Q: A lysine on a helix stands out beside the strands of this site on D-aminoacyl-tRNA deacylase.

The target: MKIVLQRSQHASVSVDGKIVGQIERGLVALIGIGHEDTEATASALADKTAGLRIFSDDNGKMERNVIDAGGDVLAISQFTLLADCRKGRRPAFTDAAPPDRANELYEHYVSELRKTGLSVPCGIFAADMAVSLTNDGPVTIILEL

The starting minibinder: GRRSVDLSTILPADALRQLEEAIERYADPDDPDQEFEATFEDDDGIRVTIIVGRPGRTREITFRVAR

This is the structural model for those sequences.
């Protein structure tokens, strides 16, 4: 399972020109699901996402997670579209899971994030979506398990 | 579980130090889109890659997710 996190000041996802999810400060999570992934994989990466200390404290050091920073997570399935927005990057996904399984584990990842108390706006499954964000830093994190 | 404690240890000091050194040594003032990366494996076996650009810059990103 591969998660691409982008630290964001403002982000949105639109379907047919209408915003269906948005955050201010937080993380945009792009979620790619492989054939070998399980609910345990999704839970481990959700816990890691919520616990990542990539937000600045009062001393300017990355000591705060997204919860401590008062941020949200915008969760978007399908990693392959991230490669198109970042020239020169080559994220490695070996095998994508079938859509029904991918959606099931994506929903599990989102559910585990929400259990931490985070607000997790989502896109619409199986829709053509437009994603817009301001990467703050810029800082991008890739998690692979 | 505990809120702030259960989600610990994410950027080791060595990875952050390596990125800071790379920026200082190799930053090109004529390349505002230059990026630097570090990769490590955490205690749970999760491979973590950190990618940072030039400090104090934001980046606007727009892309599509197809069906």
């Amino acid at each position: 399972m591969k998660i691409v996190l982008q630290r964001s000041q403002h982000a949105s996802v639109s379907v047919d020109g209408k915003i269906v999810g948005q955050i201010e400060r937080g993380l945009v999570a792009l979620i790619g699901i492989g054939h070998e992934d399980t609910e345990a994989t999704a839970s481990a990466l959700a816990d890691k996402t919520a616990g990542l200390r990539i937000f600045s404290d009062d001393n300017g050091k990355m000591e705060r997670n997204v919860i401590d920073a008062g941020g949200d997570v915008l969760a978007i399935s399908q990693f392959t579209l991230l490669a198109d927005c970042r020239k020169g990057r080559r994220p490695a996904f070996t095998d994508a899971a079938p859509p029904d399984r991918a959606n099931e584990l994506y929903e599990h990842y989102v559910s585990e994030l929400r259990k931490t108390g985070l607000s997790v706006p989502c896109g619409i499954f199986a829709a053509d979506m437009a994603v817009s964000l301001t990467n703050d830093g810029p800082v991008t994190i890739i998690l692979e398990l | 579980g505990r809120r702030s404690v259960d989600l610990s240890t994410i950027l080791p000091a060595d990875a952050l130090r390596q990125l800071e050194e790379a920026i200082e040594r190799y930053a090109d003032p004529d390349d505002p889109d230059q990026e630097f990366e570090a990769t490590f494996e955490d205690d749970d076996g999760i491979r973590v890659t950190i990618i940072v650009g030039r400090p104090g810059r934001t980046r606007e990103i727009t892309f599509r997710v197809a069906r």

How do they meet?

A: Two binder strands pair with target strands, and binder Asp42 forms a salt bridge with that lysine, Lys48. All structures and binding outcomes here are computed, not measured. Swapped residues are the binder's, and whatever they touch is the target's.

Q: Is predicted binding gained or reduced with valine in place of Thr49 and isoleucine in place of Pro55?

A: Thr49 pairs backbones with Ile142 and rests against it; Pro55 grazes Gly137. Predicted binding is reduced. Those contacts persist, so they don't explain the loss.

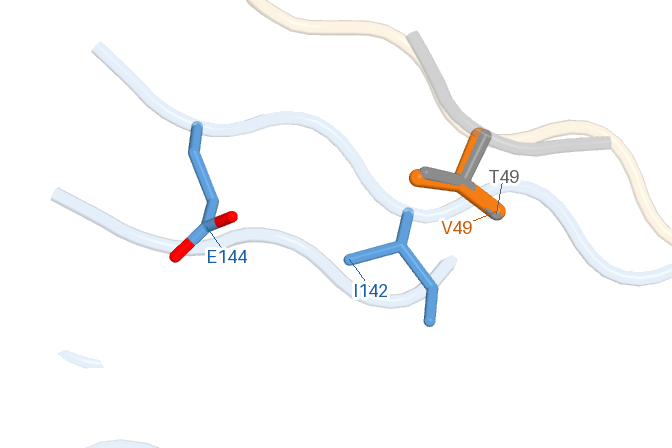
Valine in place of Thr49 near Ile142, with old side chain gray, new orange and target residues blue. Here and below, any dashes link polar atoms that lie close in one sampled model; some don't hold up in repeat predictions, and the text doesn't count them.

Q: Are tyrosine in place of Leu11 and serine in place of Thr58 beneficial?

A: Leu11 brushes Arg53 and Met62; Thr58 lies against Thr134. The swaps are predicted to be inconsequential. Both positions loosen, perhaps offset by binder Val52 meeting Val139.

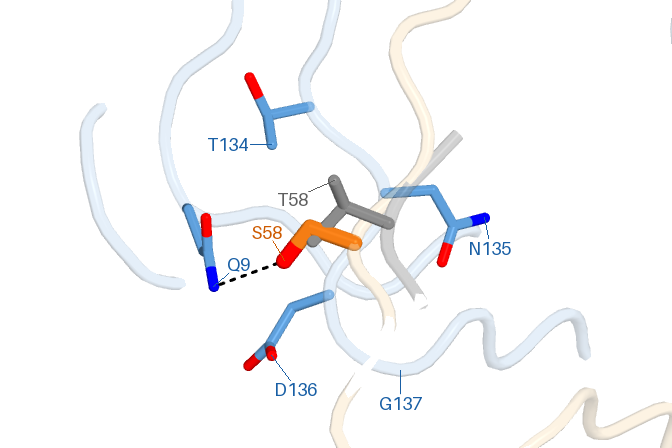
Serine in place of Thr58 near target Thr134.

Q: Better, worse or tie: glutamate in place of Leu7, leucine in place of Ile10 and arginine in place of Gly45?

A: Leu7 grazes Arg53, Ile10 meets Leu52, and Gly45 skims Glu144 and Leu145. Far worse, by prediction. No reliable pose emerges to show why.

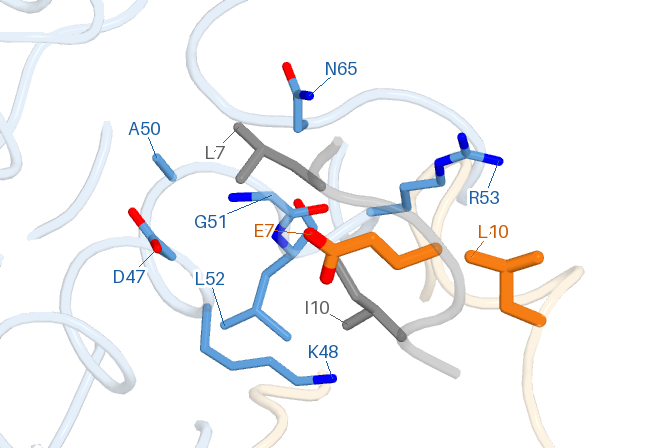
Glu7 and Leu10 overlaid on the earlier pose near target Leu52 and Arg53.

Q: Does affinity improve with tyrosine in place of both Ser4 and Gly53, and glycine in place of Ile61?

A: Ser4 has no steady partner; Gly53 bonds to Pro138's backbone; Ile61 pairs with and leans on Leu133. Predicted affinity is about equal. Gly61 keeps only the backbone bond, while Tyr53 adds packing from Pro138 to Thr140 and a hydrogen bond to Thr140, possibly compensating.

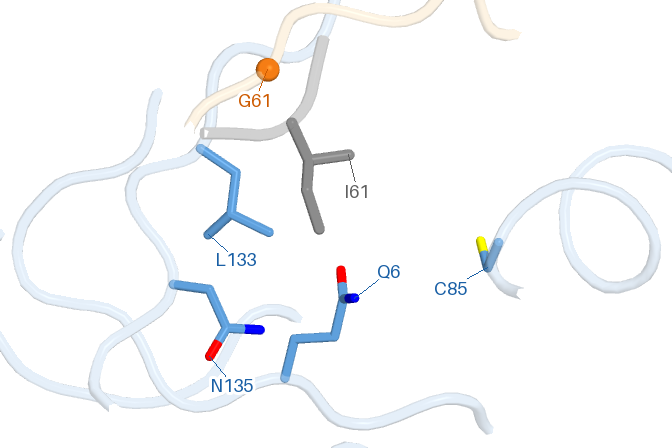
Glycine in place of Ile61 near target Leu133.

Q: Is the complex more or less stable with glycine in place of Leu11 and serine in place of Glu35?

A: Leu11 brushes Arg53 and Met62; Glu35 has no lasting contact. Far less stable in the model, with no dependable pose. Glycine's flexibility may unsettle the binder's loop, though neither swap is isolated.

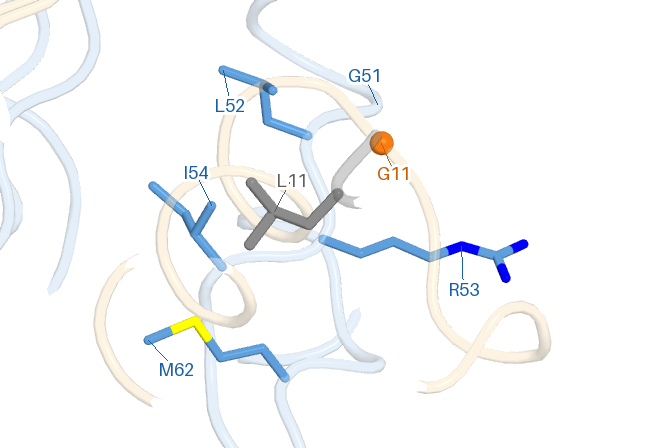
Gly11 overlaid on the earlier pose near target Arg53 and Met62.

Q: Is binding gained or reduced with valine in place of both Leu7 and Ile61, and serine in place of Thr58?

A: Leu7 grazes Arg53, Ile61 holds Leu133, and Thr58 meets Thr134. Predicted binding is gained, and all three carry forward. Val7 reaches Met62, Ser58 hydrogen-bonds to Gly137's backbone, and Val61 retains Leu133. Either new contact could help.

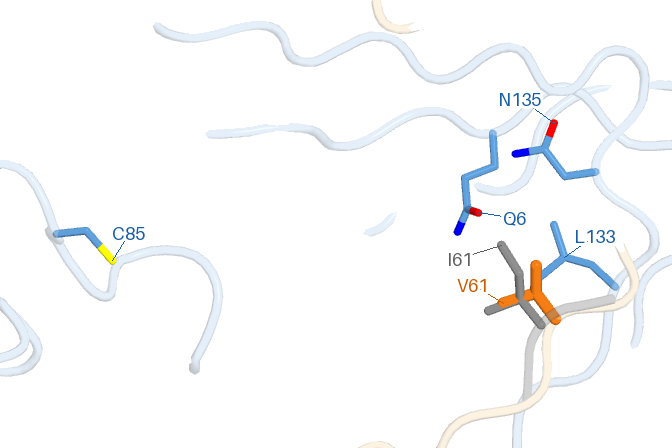
Valine in place of Ile61 near target Leu133.

Q: Are tyrosine in place of Val7, phenylalanine in place of Ile46 and tryptophan in place of Thr49 beneficial?

A: Val7 touches Met62; Ile46 nestles among Leu45, Lys48, Leu143 and Leu145; Thr49 pairs with Ile142. No, they are predicted to be strongly detrimental. Phe46 trades Leu143 for Ala44, and binder Arg47 loses its salt bridge to Glu144. The rings may crowd the paired strands.

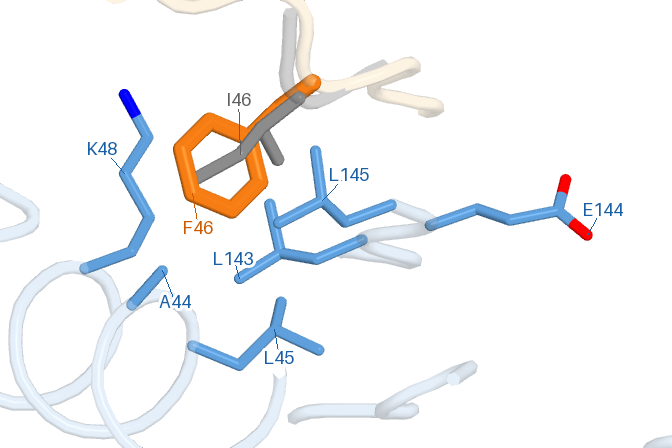
Phenylalanine in place of Ile46 near target Leu45 and Leu143.

Q: Better, worse or tie: histidine in place of Gly53 and lysine in place of Glu60?

A: Gly53 bonds to Pro138; Glu60 hydrogen-bonds to and rests on Thr134. The prediction is worse. His53 adds packing against Pro138, but Lys60 only skims Thr134, a plausible cost.

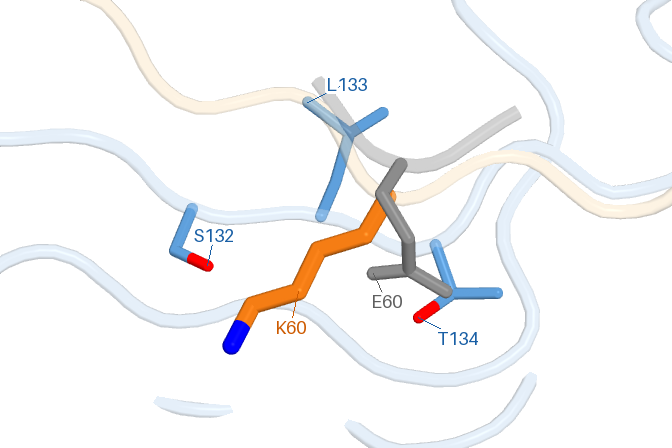
Lysine in place of Glu60 near target Thr134.

Q: Does affinity improve with methionine in place of Ile46 and proline in place of Val61?

A: Ile46 sits among the target's leucines; Val61 pairs with Leu133. No, predicted affinity is much poorer. Met46 keeps its neighbors, but Pro61 leaves Leu133, the pose shifts, and bonds to Asn135 and Gly137 vanish. Proline lacks an amide hydrogen, so it probably breaks the pairing.

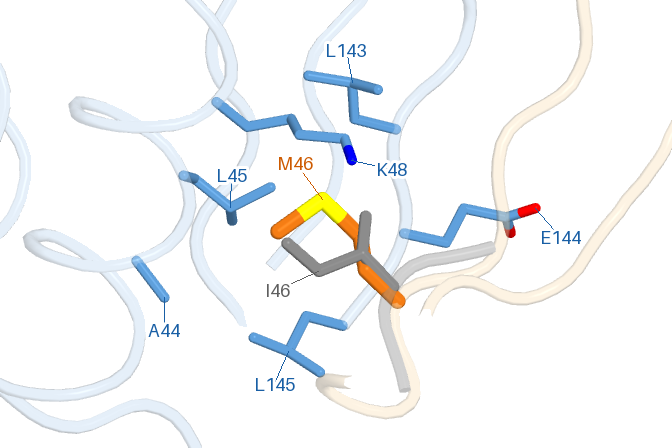
Methionine in place of Ile46 near target Leu45 and Leu143.

Q: More or less stable with proline in place of Gly45, phenylalanine in place of Arg57 and isoleucine in place of Val65?

A: Gly45 skims Glu144 and Leu145, Arg57 bonds to Gly137, and Val65 contacts Gln78 and Met129. Much less stable, as modelled. No trustworthy pose remains; proline may distort the binder's strand.

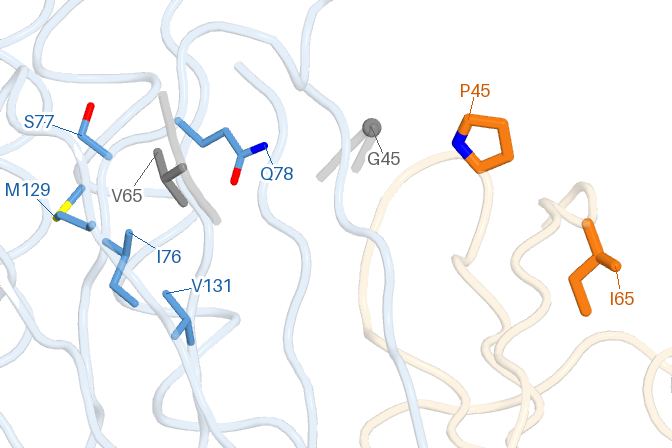
Ile65 and Pro45 overlaid on the earlier pose, with target Gln78 and Met129.

Q: Is binding gained or reduced with alanine in place of Gly45, tyrosine in place of Glu60 and leucine in place of Val61?

A: Gly45 grazes Glu144, Glu60 holds Thr134, and Val61 holds Leu133. Predicted binding is greatly reduced, with placement uncertain. Every mutant replacing Gly45 so far does this, suggesting a need for glycine's backbone freedom, though other swaps always accompany it.

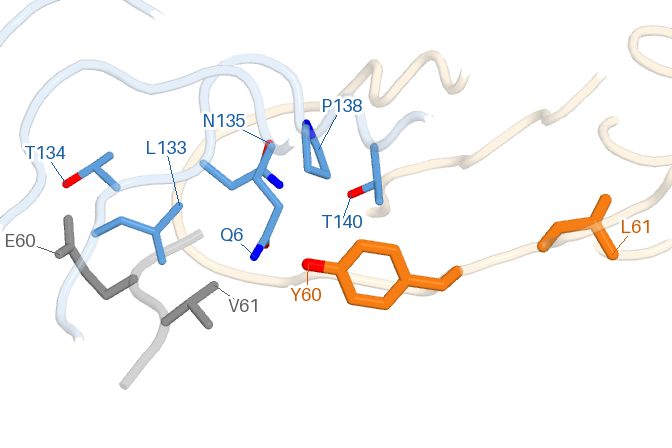
Leu61 and Tyr60 overlaid on the earlier pose near target Leu133 and Thr134.

Q: Are glycine in place of Ala27 and leucine in place of Asp42 beneficial?

A: Ala27 has no steady partner; Asp42 bridges to Lys48. Yes, the prediction improves, and both are kept. Gly27 stays clear, Leu42 lies against Lys48, and binder Asp44 takes over the salt bridge. Lysine's greasy stem and charged tip may thus each find a partner.

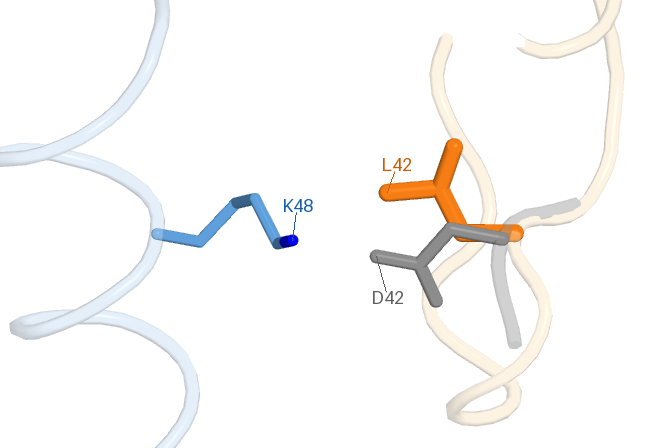
Leucine in place of Asp42 near target Lys48.

Q: Better, worse or tie: valine in place of Ile10, glutamate in place of Gln34 and proline in place of Ala66?

A: Ile10 and Gln34 lack steady contacts here; Ala66 brushes Ala127 and Asp128. A predicted tie. The replacements stay peripheral, probably explaining why.

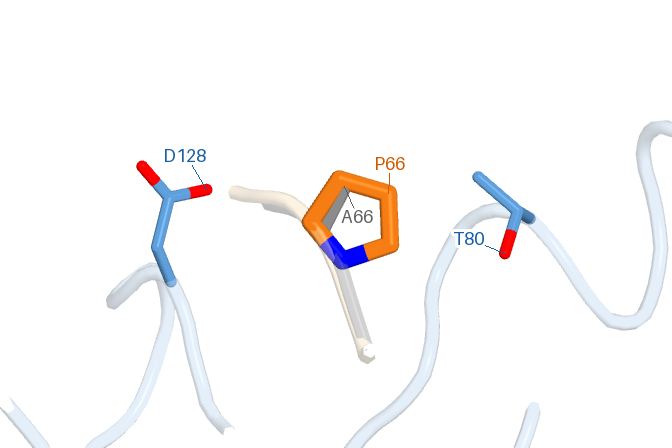
Proline in place of Ala66 near target Thr80 and Asp128.

Q: Does affinity improve with tyrosine in place of Leu16 and glutamine in place of both Arg59 and Arg67?

A: Leu16 touches Ile54, Met62 and Val139; Arg59 pairs with Asn135; Arg67 contacts Ala126 and Asp128. No, expected affinity is far poorer. The glutamines preserve those contacts, but Tyr16 loses Ile54 and binder Ala13 leaves Arg53, suggesting a badly seated helix.

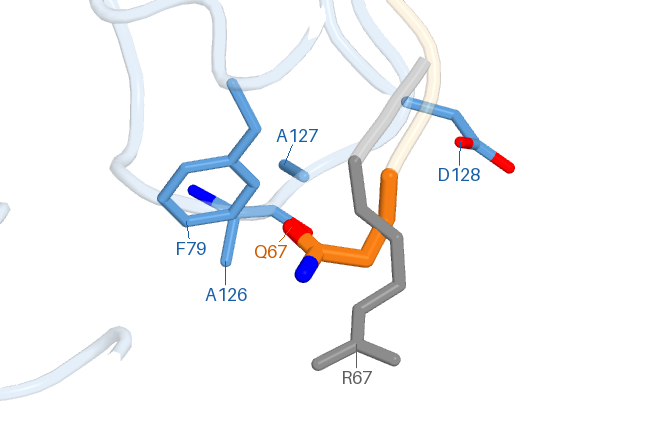
Glutamine in place of Arg67 near target Phe79 and Asp128.

Q: More or less stable with glutamate in place of Gln34, threonine in place of Ser58 and lysine in place of Thr62?

A: Gln34 has no regular partner; Ser58 hydrogen-bonds to Gln9, and Thr62 to Ser132. More stable by prediction, making this the best design so far. Glu34 stays clear, Thr58 meets Thr134, and Lys62 lies along Ser132. Binder Gly56 and Arg57 gain backbone bonds to Gly137, perhaps securing the loop.

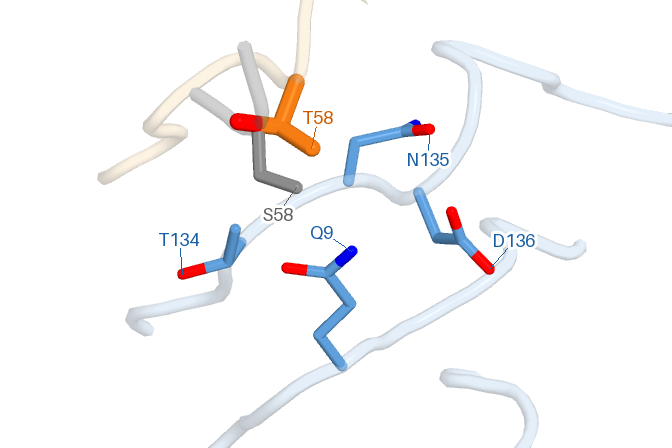
Threonine in place of Ser58 near target Gln9 and Thr134.

Q: Is binding gained or reduced with methionine in place of Pro55 and serine in place of Thr58?

A: Pro55 grazes Gly137; Thr58 rests on Thr134. Predicted binding falls sharply, leaving no credible pose. Earlier mutants tolerate Ser58, so losing proline's rigidity seems the likelier cause.

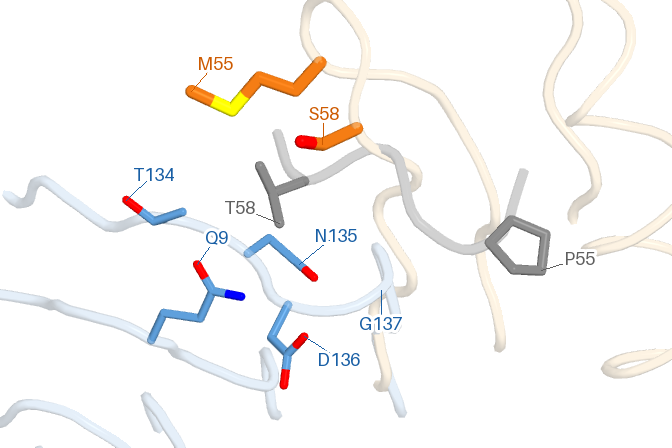
Ser58 and Met55 overlaid on the earlier pose near target Thr134 and Gly137.

Q: Are isoleucine in place of Glu20, methionine in place of Pro55 and glutamate in place of Lys62 beneficial?

A: Glu20 brushes Arg7, Met62 and Val139; Pro55 skims Gly137; Lys62 meets Ser132. No, they are modelled as highly detrimental, with the pose unresolved. Losing Pro55 is again a suspect.

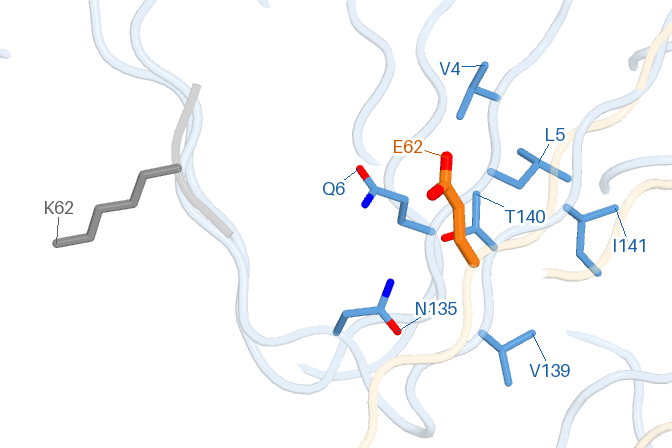
Glu62 overlaid on the earlier pose, with target Gln6 and Asn135.

Q: Better, worse or tie: tyrosine in place of Ile50, leucine in place of Arg57 and valine in place of Thr58?

A: The originals contact Ile141, Gly137 and Thr134, respectively. Worse, as computed. Those contacts survive, but binder Pro12, Ala13 and Ile46 lose Leu52, Arg53 and Leu143, respectively. Tyrosine's bulk may wedge the surfaces apart.

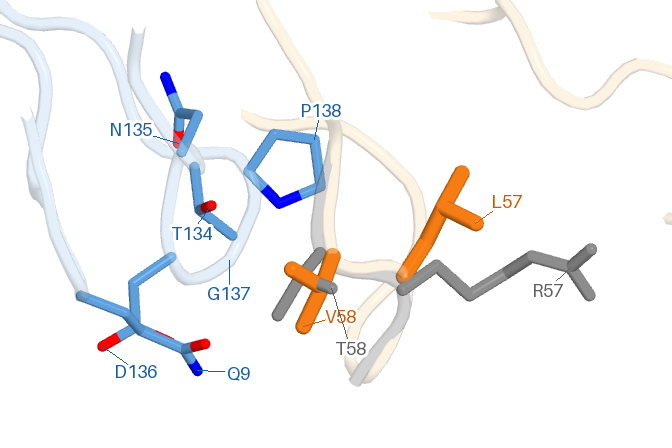
The Val58 and Leu57 swaps near target Thr134 and Gly137.

Q: Does affinity improve with lysine in place of Arg47, methionine in place of Val48 and leucine in place of Arg57?

A: Arg47 pairs with Glu144, Val48 touches Leu143, and Arg57 bonds to Gly137. No, predicted affinity is much poorer. Lys47 gains a salt bridge to Glu144 and Met48 reaches Ile141, but Leu57 loses its bond and the binder's helix leaves Leu52 and Arg53. Those losses apparently dominate.

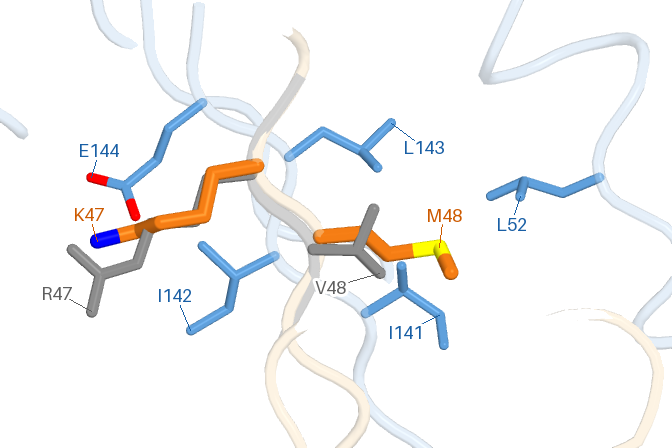
The Met48 and Lys47 swaps near target Leu143 and Glu144.

Q: Which design is best overall?

A: The one with Val7, Gly27, Glu34, Leu42, Val61 and Lys62, and Thr58 restored. It is predicted to bind far better than the start, with a confidently modelled interface.

Its sequence: GRRSVDVSTILPADALRQLEEAIERYGDPDDPDEEFEATFELDDGIRVTIIVGRPGRTREVKFRVAR

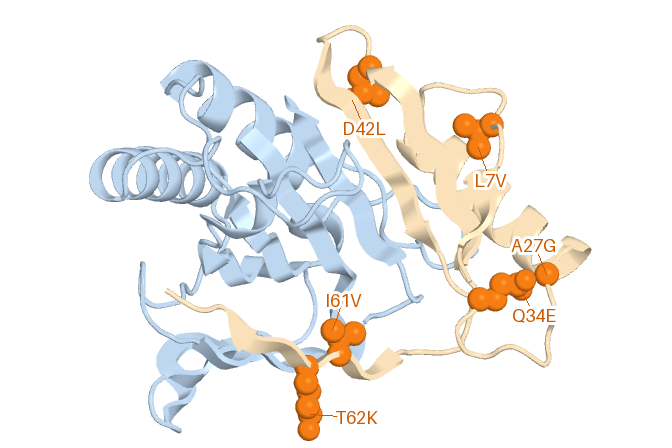
The final complex, target pale blue and binder pale orange, with changed side chains as orange spheres.

Q: What does this target want from a binder?

A: The predictions favor backbone pairing along two target stretches, Met129 to Asn135 and Thr140 to Glu144. Aliphatic side chains suit binder positions 46, 48, 50, 61 and 65, with Phe63 against Leu30 and Val131, and Leu16 seating the helix. They also favor Leu42 and Asp44 sharing target Lys48, Thr58 and Glu60 against Thr134, and Lys62 along Ser132.

They disfavor proline at binder position 61, larger side chains at 16, 46, 48 and 50, and replacing Gly45 or Pro55. Because the swaps come in groups, each single-position preference remains an inference.